A binder for the exposed β-strands of the DUF3168 domain-containing protein from Hyphomicrobiales faced a mixed chemical problem. Aromatic and aliphatic side chains lay beside charged ones, so covering the nonpolar surface risked taking water away from polar groups that would then need new partners.

Target sequence: MRACSKSRPAKPYLVERHARKGGPIMTSAAAELQRAIHATLTGAEDVVRLLGGPHVHDMAPERARYPYVTIGRTSVYDWSTSDDAGTEHLVTLHAWSQARGKAECQAVLEAAGKALEGFSPDLEGHRVVGFFREFAEVNYDPEMQLQHGLMRFRALVEEQAETV

Starting minibinder, 85 residues: QFLFDLLRRRLTAEEAFEVVEEFLKENGLEDLIEKLRAILEELGRQGSLRAIYETMEKNLKEVPPEERQQLLSILFEAVREARKQ

Predicted structure:
């Protein structure tokens, strides 16, 4: 007997998932954080209005509609204390715009930053203790002919294993 | 603006604390320097990342929100880098 050959490893972690043998799915702090950031941005009226829809992705879409945002590289570092295991995450947001000037891209970054003010999501098995905006910038990419916005955040996460 | 430029480059723990001290001095907040050092030195005694963060944020309440976030980011990176030694 041959197994089914189209095991798609690309589960859609943007919204759901789950399952398994009798217990809940365990996920990493980085995956939970990305999901919460995505939900926050797509749930923010100002962000969705500026993008013309919920165009927030975990990787560049093949047929992009501009402007759009991607949730980019996350670097994870140990930040455990005497009482608790913890991690530190560097999360980058990218905004892409076809506008001739920086204004559209800058507005998208500002709306995204505002949507993430006070960001304190419920994470499965983890708790966000702090979430800091580090910097933002917009530069024109002449090869792609796009305005590229970049905004970096730092998240402090306590690791709290869920039972089950 | 000044903190933005520093956040773009990697800082050693000493450089990070010097940046924070300079910023606080220039803004009339020199009294916070010793408080922040004491909080960071008690990291293991308090034992909770949440408690450390909340105590630091409370003591930086007089700093405008944008700069406060930048200072916190610099300080937590500096402590992490110092702990690698």

Nothing was measured: all structures and effects on binding were computed predictions.

At the start, binder helices 4 and 5 covered the target's Trp79, Val129, Phe132 and Leu156, while helix 1 lay along its Glu134, Phe135 and Glu137. Each trial mutated the working design, meaning the best binder so far, and was compared with it.

## Trial 1: G47Y and Q70S

Together, G47Y and Q70S were predicted to disfavor binding and were dropped. In the binder loop before helix 4, Gly47 had made backbone hydrogen bonds to the target's Thr81 and Asp83, whereas Gln70 in helix 5 had only grazed target Glu134. The variant could not be placed reliably. The loop may have needed glycine's conformational freedom, but neither mutation was tested alone.

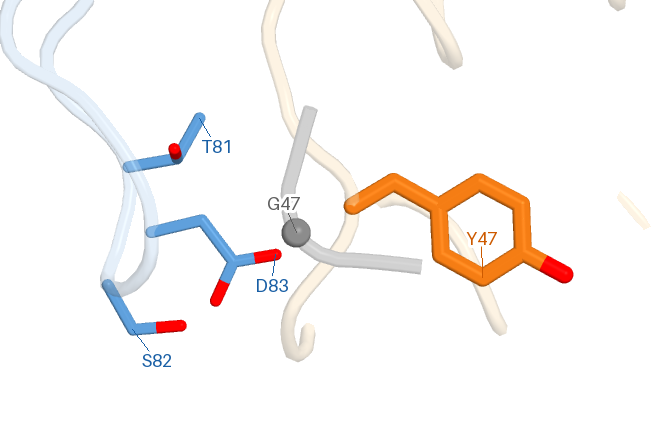
G47Y near target Thr81, Ser82 and Asp83, with the old side chain gray, the new one orange and target residues blue. Each close-up shows one of several predicted models, with close polar atoms joined by dashes; only those that persist from model to model count as bonds in the text.

## Trial 2: L7K

Against the working design, L7K ranked lower for predicted binding, so leucine stayed. Leu7 in binder helix 1 had rested against target Glu134 and made a backbone hydrogen bond to target Arg152. Although lysine might have paired with the glutamate, no dependable binding geometry emerged, suggesting that nonpolar packing mattered more here.

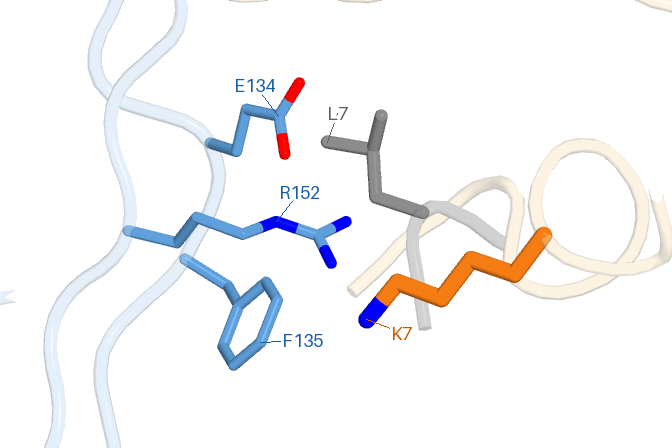
L7K overlaid on the earlier pose, beside target Glu134, Phe135 and Arg152.

## Trial 3: F76N

With F76N, binding was expected to be much poorer, and the mutation was rejected. Phe76 in binder helix 5 had lain against the target's Trp79 and Leu156, with a backbone hydrogen bond to the former. The variant's placement was uncertain, but a small polar amide was probably a poor cover for this hydrophobic patch.

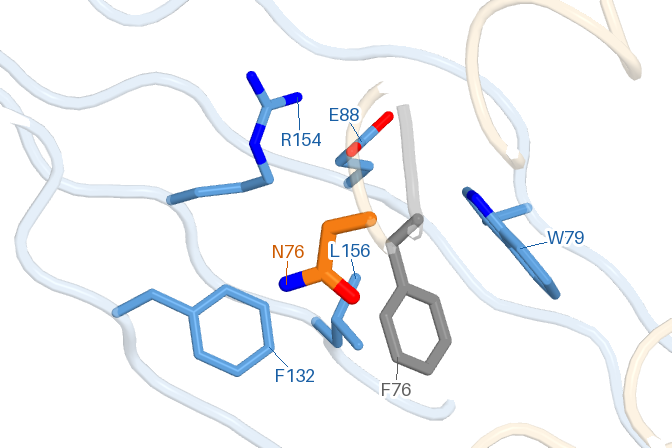
F76N overlaid on the earlier pose, among target Trp79, Phe132 and Leu156.

## Trial 4: G44M and Q46D

Once G44M and Q46D were introduced, computed binding decreased, and neither was kept. The binder's loop residues Gly44 and Gln46 had merely brushed target Ser82 and Asp83, respectively. The variant had no convincing docked position, and such faint contacts did not explain the loss.

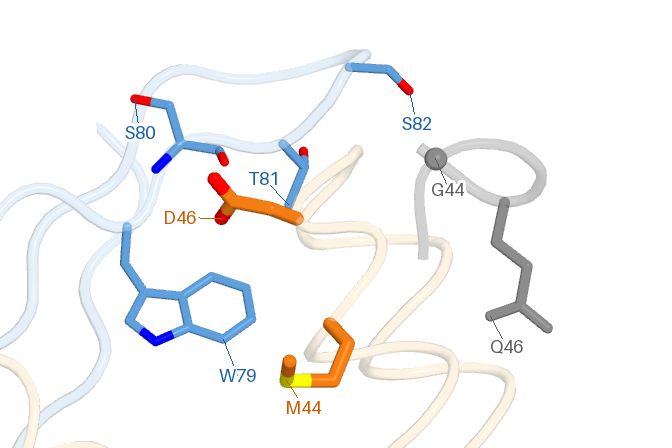
G44M and Q46D overlaid on the earlier pose, near target Trp79, Ser80, Thr81 and Ser82.

## Trial 5: Y53N

For Y53N, predicted affinity was sharply up, and the variant became the working design. Tyr53 in binder helix 4 had spanned the target's Val129, Gly130, Phe132 and Leu156. Asn53 still touched Leu156 and added a hydrogen bond to the Val129 backbone. The short amide plausibly satisfied an exposed strand backbone group while letting the neighboring helix settle more closely.

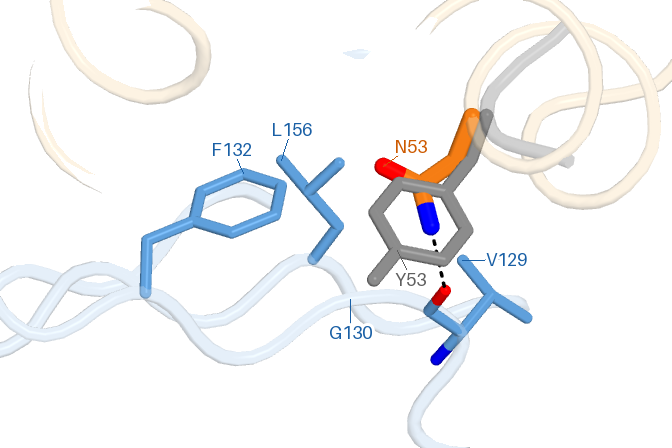
Y53N beside target Val129, Gly130, Phe132 and Leu156.

## Trial 6: S73A and E77R

In helix 5, S73A with E77R strongly disfavored modelled binding, and both were discarded. Binder Ser73 had fitted against target Phe132, Glu134 and Arg154, hydrogen bonding to the last two; alanine retained only packing with Glu134. Binder Glu77 had formed a salt bridge with Arg154, whereas arginine brought a like charge beside it. Either change could have contributed.

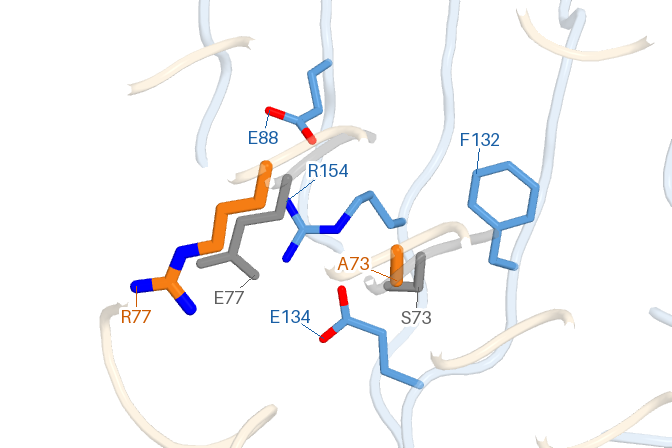
S73A and E77R near target Glu88, Phe132, Glu134 and Arg154.

## Trial 7: P65L

The P65L variant ranked about equally with the working design for predicted binding and was not adopted. Neither proline nor leucine at this helix 5 position made lasting contact with the target, consistent with the neutral result.

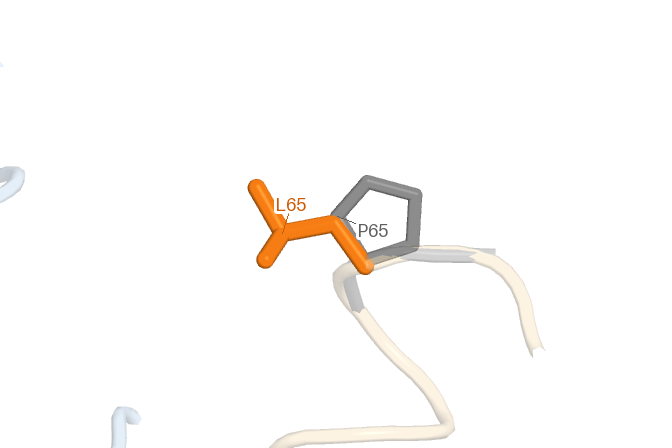
P65L, with no target residue near enough to be drawn.

## Trial 8: G47P and F76Y

With G47P and F76Y, binding was expected to be far poorer, so the pair was dropped. Binder Pro47 preserved the loop's backbone hydrogen bond to target Thr81. Binder Tyr76 still met target Trp79, Phe132 and Leu156 but lost the backbone hydrogen bond to Trp79, and binder Ser73 lost its hydrogen bonds to target Arg154. The added hydroxyl may have displaced helix 5, although a stiffened loop could also have been responsible.

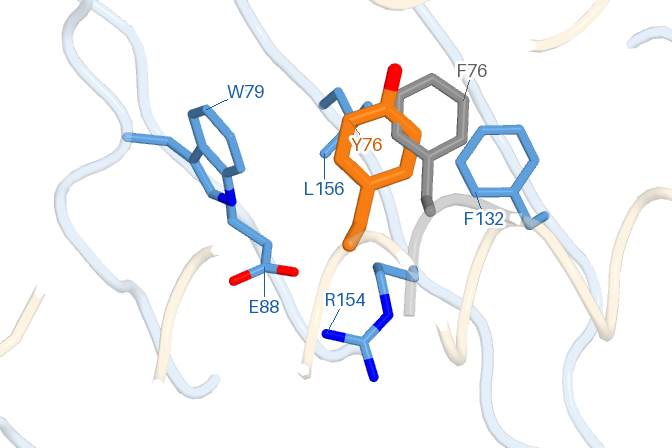
F76Y among target Trp79, Phe132, Arg154 and Leu156.

## Trial 9: F4E and V79I

After F4E and V79I, computed binding increased, and both were carried forward. Glu4 in binder helix 1 lay against target Phe135, as phenylalanine had, and Ile79 in helix 5 kept valine's contact with target Trp79. Isoleucine may have covered the indole more fully, or glutamate may have suited the helix's amino end, but the unchanged partners left the cause open.

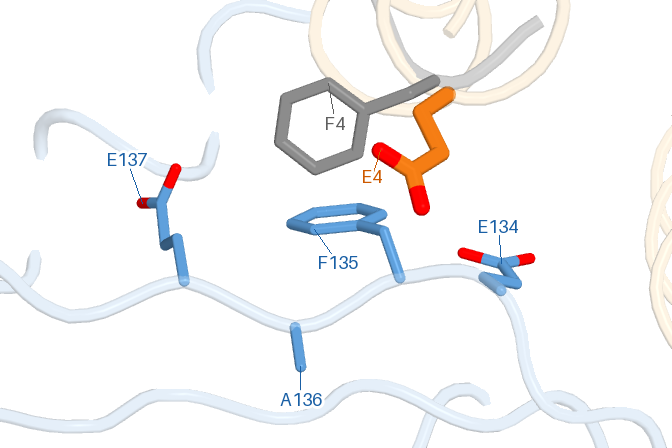
F4E beside target Glu134, Phe135, Ala136 and Glu137.

## Trial 10: S73Y

Predicted affinity was steeply down for S73Y, and serine was retained. Binder Ser73 had nestled among target Phe132, Glu134 and Arg154, hydrogen bonding to the charged pair. The tyrosine variant yielded no trustworthy complex. Its ring probably needed too much room and held the hydroxyl too far out to reproduce those bonds.

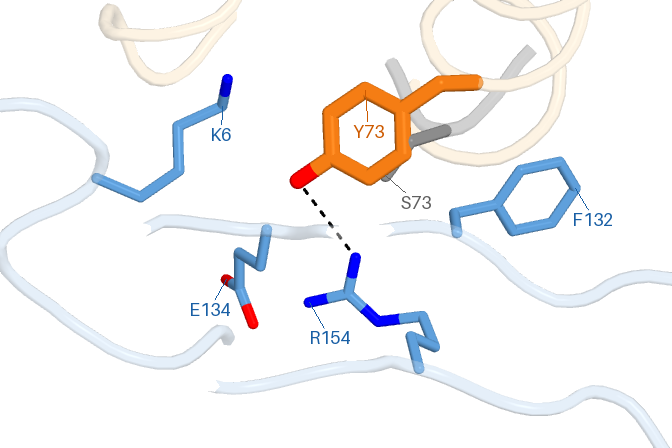
S73Y near target Lys6, Phe132, Glu134 and Arg154.

## Trial 11: F76L

Put simply, F76L was predicted to make the binder hold much less tightly, and it was rejected. Binder Leu76 reached target Trp79 and Leu156 but lost Phe132 and the backbone hydrogen bond to Trp79. Hydrogen bonds from binder Leu7, Gln69 and Gln70 to target Arg152, Arg133 and Glu134, respectively, also disappeared. Hydrophobicity alone thus seemed insufficient: phenylalanine's shape apparently helped seat the wider interface.

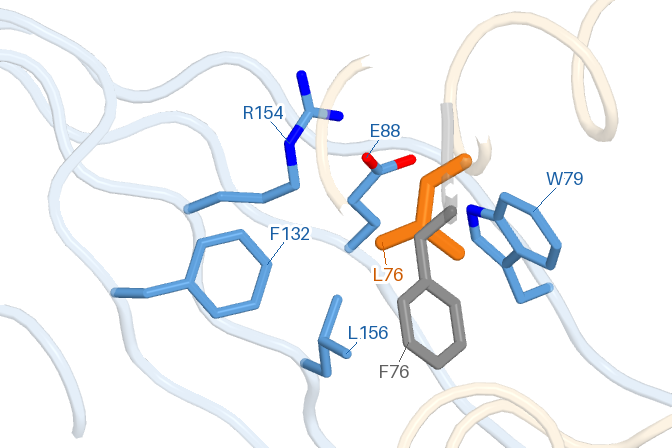
F76L among target Trp79, Phe132 and Leu156.

## Trial 12: R8K and L49I

R8K with L49I favored modelled binding, and both entered the working design. Lys8 in binder helix 1 preserved arginine's packing with target Phe135 and its salt bridge to target Glu137. Ile49 in binder helix 4 stayed against target Trp79 and Leu156 but gave up leucine's contact with Val129 and backbone hydrogen bond to Glu158. These contacts did not account for the gain, and neither mutation could be credited separately.

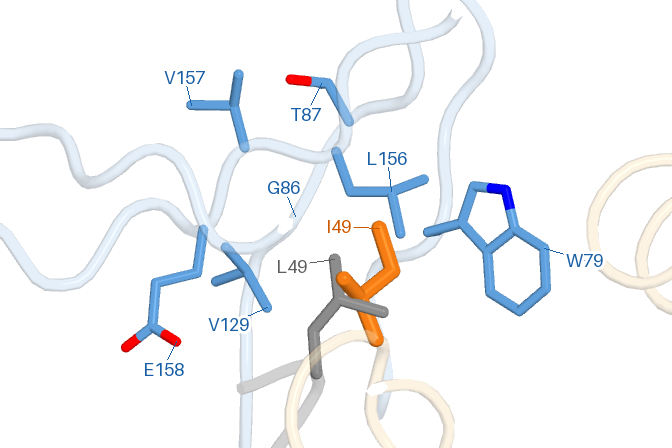
L49I near target Trp79, Val129, Leu156 and Glu158.

## Trial 13: Q46M

Q46M ranked about level with the working design in predicted binding and was set aside. Either residue in this binder loop only skimmed target Thr81. Binder Gly47 gained backbone hydrogen bonds to target Thr81 and Asp83, and binder Ile49 reached target Glu158, while binder Ser48 and Asn53 lost contact with target Asp84 and Leu156, respectively. The changes may have cancelled.

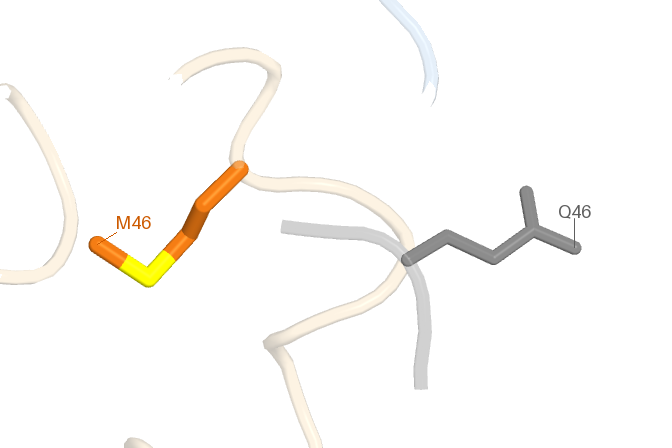
Q46M with the old binder overlaid on the new pose and no target residue near enough to be drawn.

## Trial 14: Q69V and R83I

With Q69V and R83I in helix 5, much poorer binding was expected, and neither was kept. Binder Gln69 had touched target Phe132 and hydrogen bonded to the Arg133 backbone, while binder Arg83 had leaned on target Trp79. The variant could not be positioned with confidence. Valine's side chain could not supply that hydrogen bond, but the paired test left its share of the loss unknown.

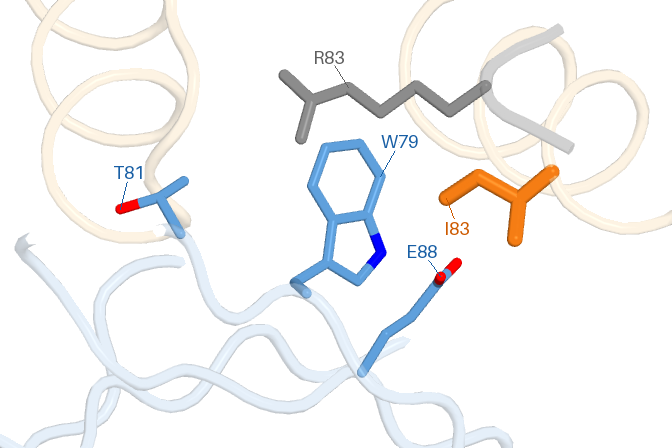
R83I overlaid on the earlier pose, near target Trp79, Thr81 and Glu88.

## Trial 15: S48R and Q69Y

Once S48R and Q69Y were made, computed binding decreased greatly, and the working design stood. Ser48 in the binder loop had contacted target Asp84, and binder Gln69 had engaged target Phe132 and Arg133. No reliable arrangement emerged, despite arginine's potential attraction to aspartate. A second loss involving Gln69 suggested that its amide mattered, though again another mutation was present.

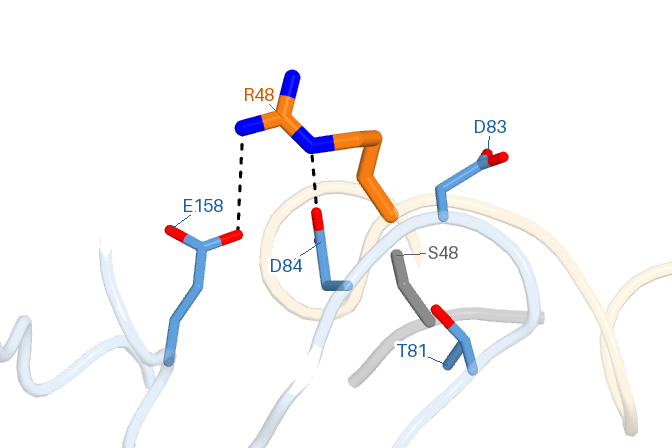
S48R near target Thr81, Asp83, Asp84 and Glu158.

## Trial 16: L72I

For L72I, predicted affinity was down, so leucine remained. Both isomers contacted target Phe132 from helix 5, but with isoleucine the neighboring binder Ser73 no longer touched that ring. Branching closer to the backbone may have disturbed the local fit.

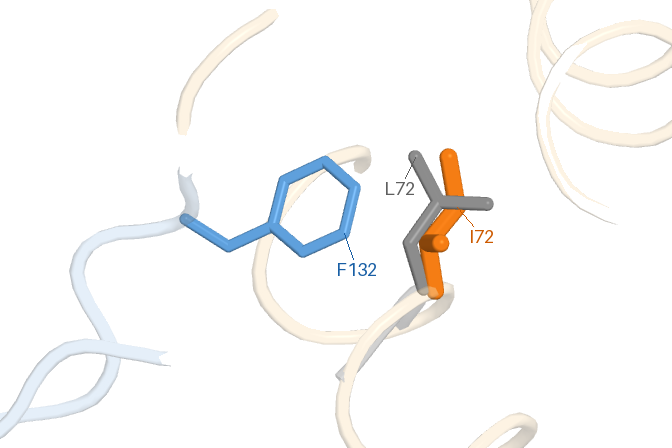
L72I beside target Phe132, with the old binder overlaid on the new pose.

## Trial 17: R50Q

In short, R50Q was predicted to leave the binder holding about as tightly as before, and it was not adopted. Arg50 in binder helix 4 had touched target Val129 and Glu158 while sitting near the like charge of target Arg127. Gln50 instead made a hydrogen bond to Arg127 and a backbone hydrogen bond to Glu158. Binder Glu77 gained packing with target Arg154, but binder Asn53 lost target Leu156. Lost packing perhaps offset the relief of repulsion.

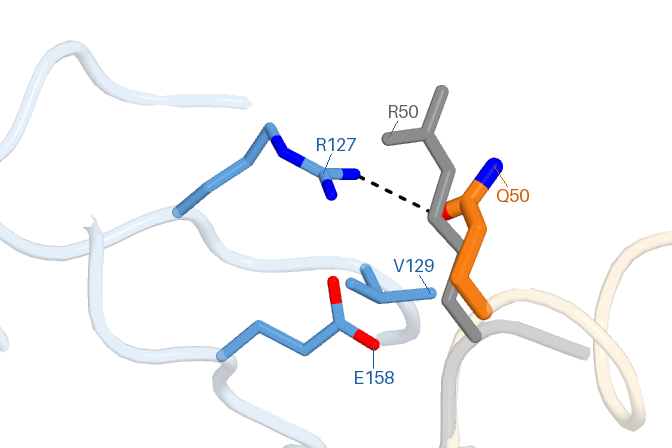
R50Q beside target Arg127, Val129 and Glu158.

## The resulting design

The best design came from trial 12 and carried F4E, R8K, L49I, Y53N and V79I. Its predicted binding was far better than at the start, and its interface was modelled with confidence.

Final sequence: QFLEDLLKRRLTAEEAFEVVEEFLKENGLEDLIEKLRAILEELGRQGSIRAINETMEKNLKEVPPEERQQLLSILFEAIREARKQ

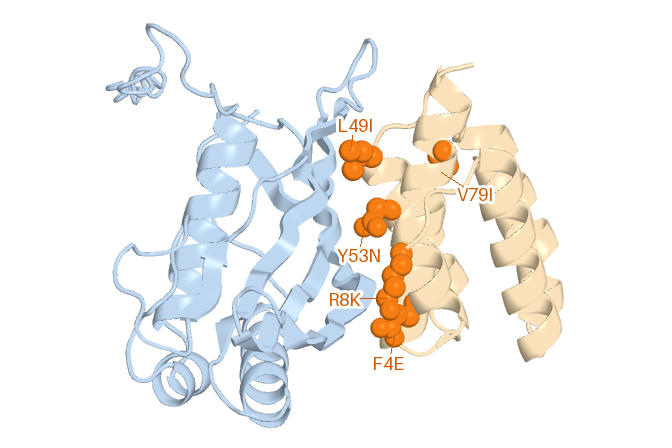
The final complex, with the target pale blue, the binder pale orange and side chains that differ from the start as orange spheres.

The predictions favored a closely fitted nonpolar center, with binder Phe76 spanning target Trp79, Phe132 and Leu156, supported by the binder's Ile49, Leu72 and Ile79. Shape mattered, since asparagine or leucine at binder position 76 and isoleucine at 72 each weakened computed binding. In helix 1, leucine was preferred to lysine at position 7, while Glu4 and Lys8 each arrived in a favorable pair.

Around that center, the predictions favored polar side chains of suitable reach: asparagine rather than tyrosine at binder position 53 for the target's Val129 backbone, and a small serine at 73 for its Glu134 and Arg154. Paired mutations suggested, less firmly, keeping binder Gln69 for the target's Arg133 backbone, Glu77 for its Arg154, and glycine at loop position 47. The changes to avoid were those that altered the central phenylalanine, crowded the serine or removed these polar partners.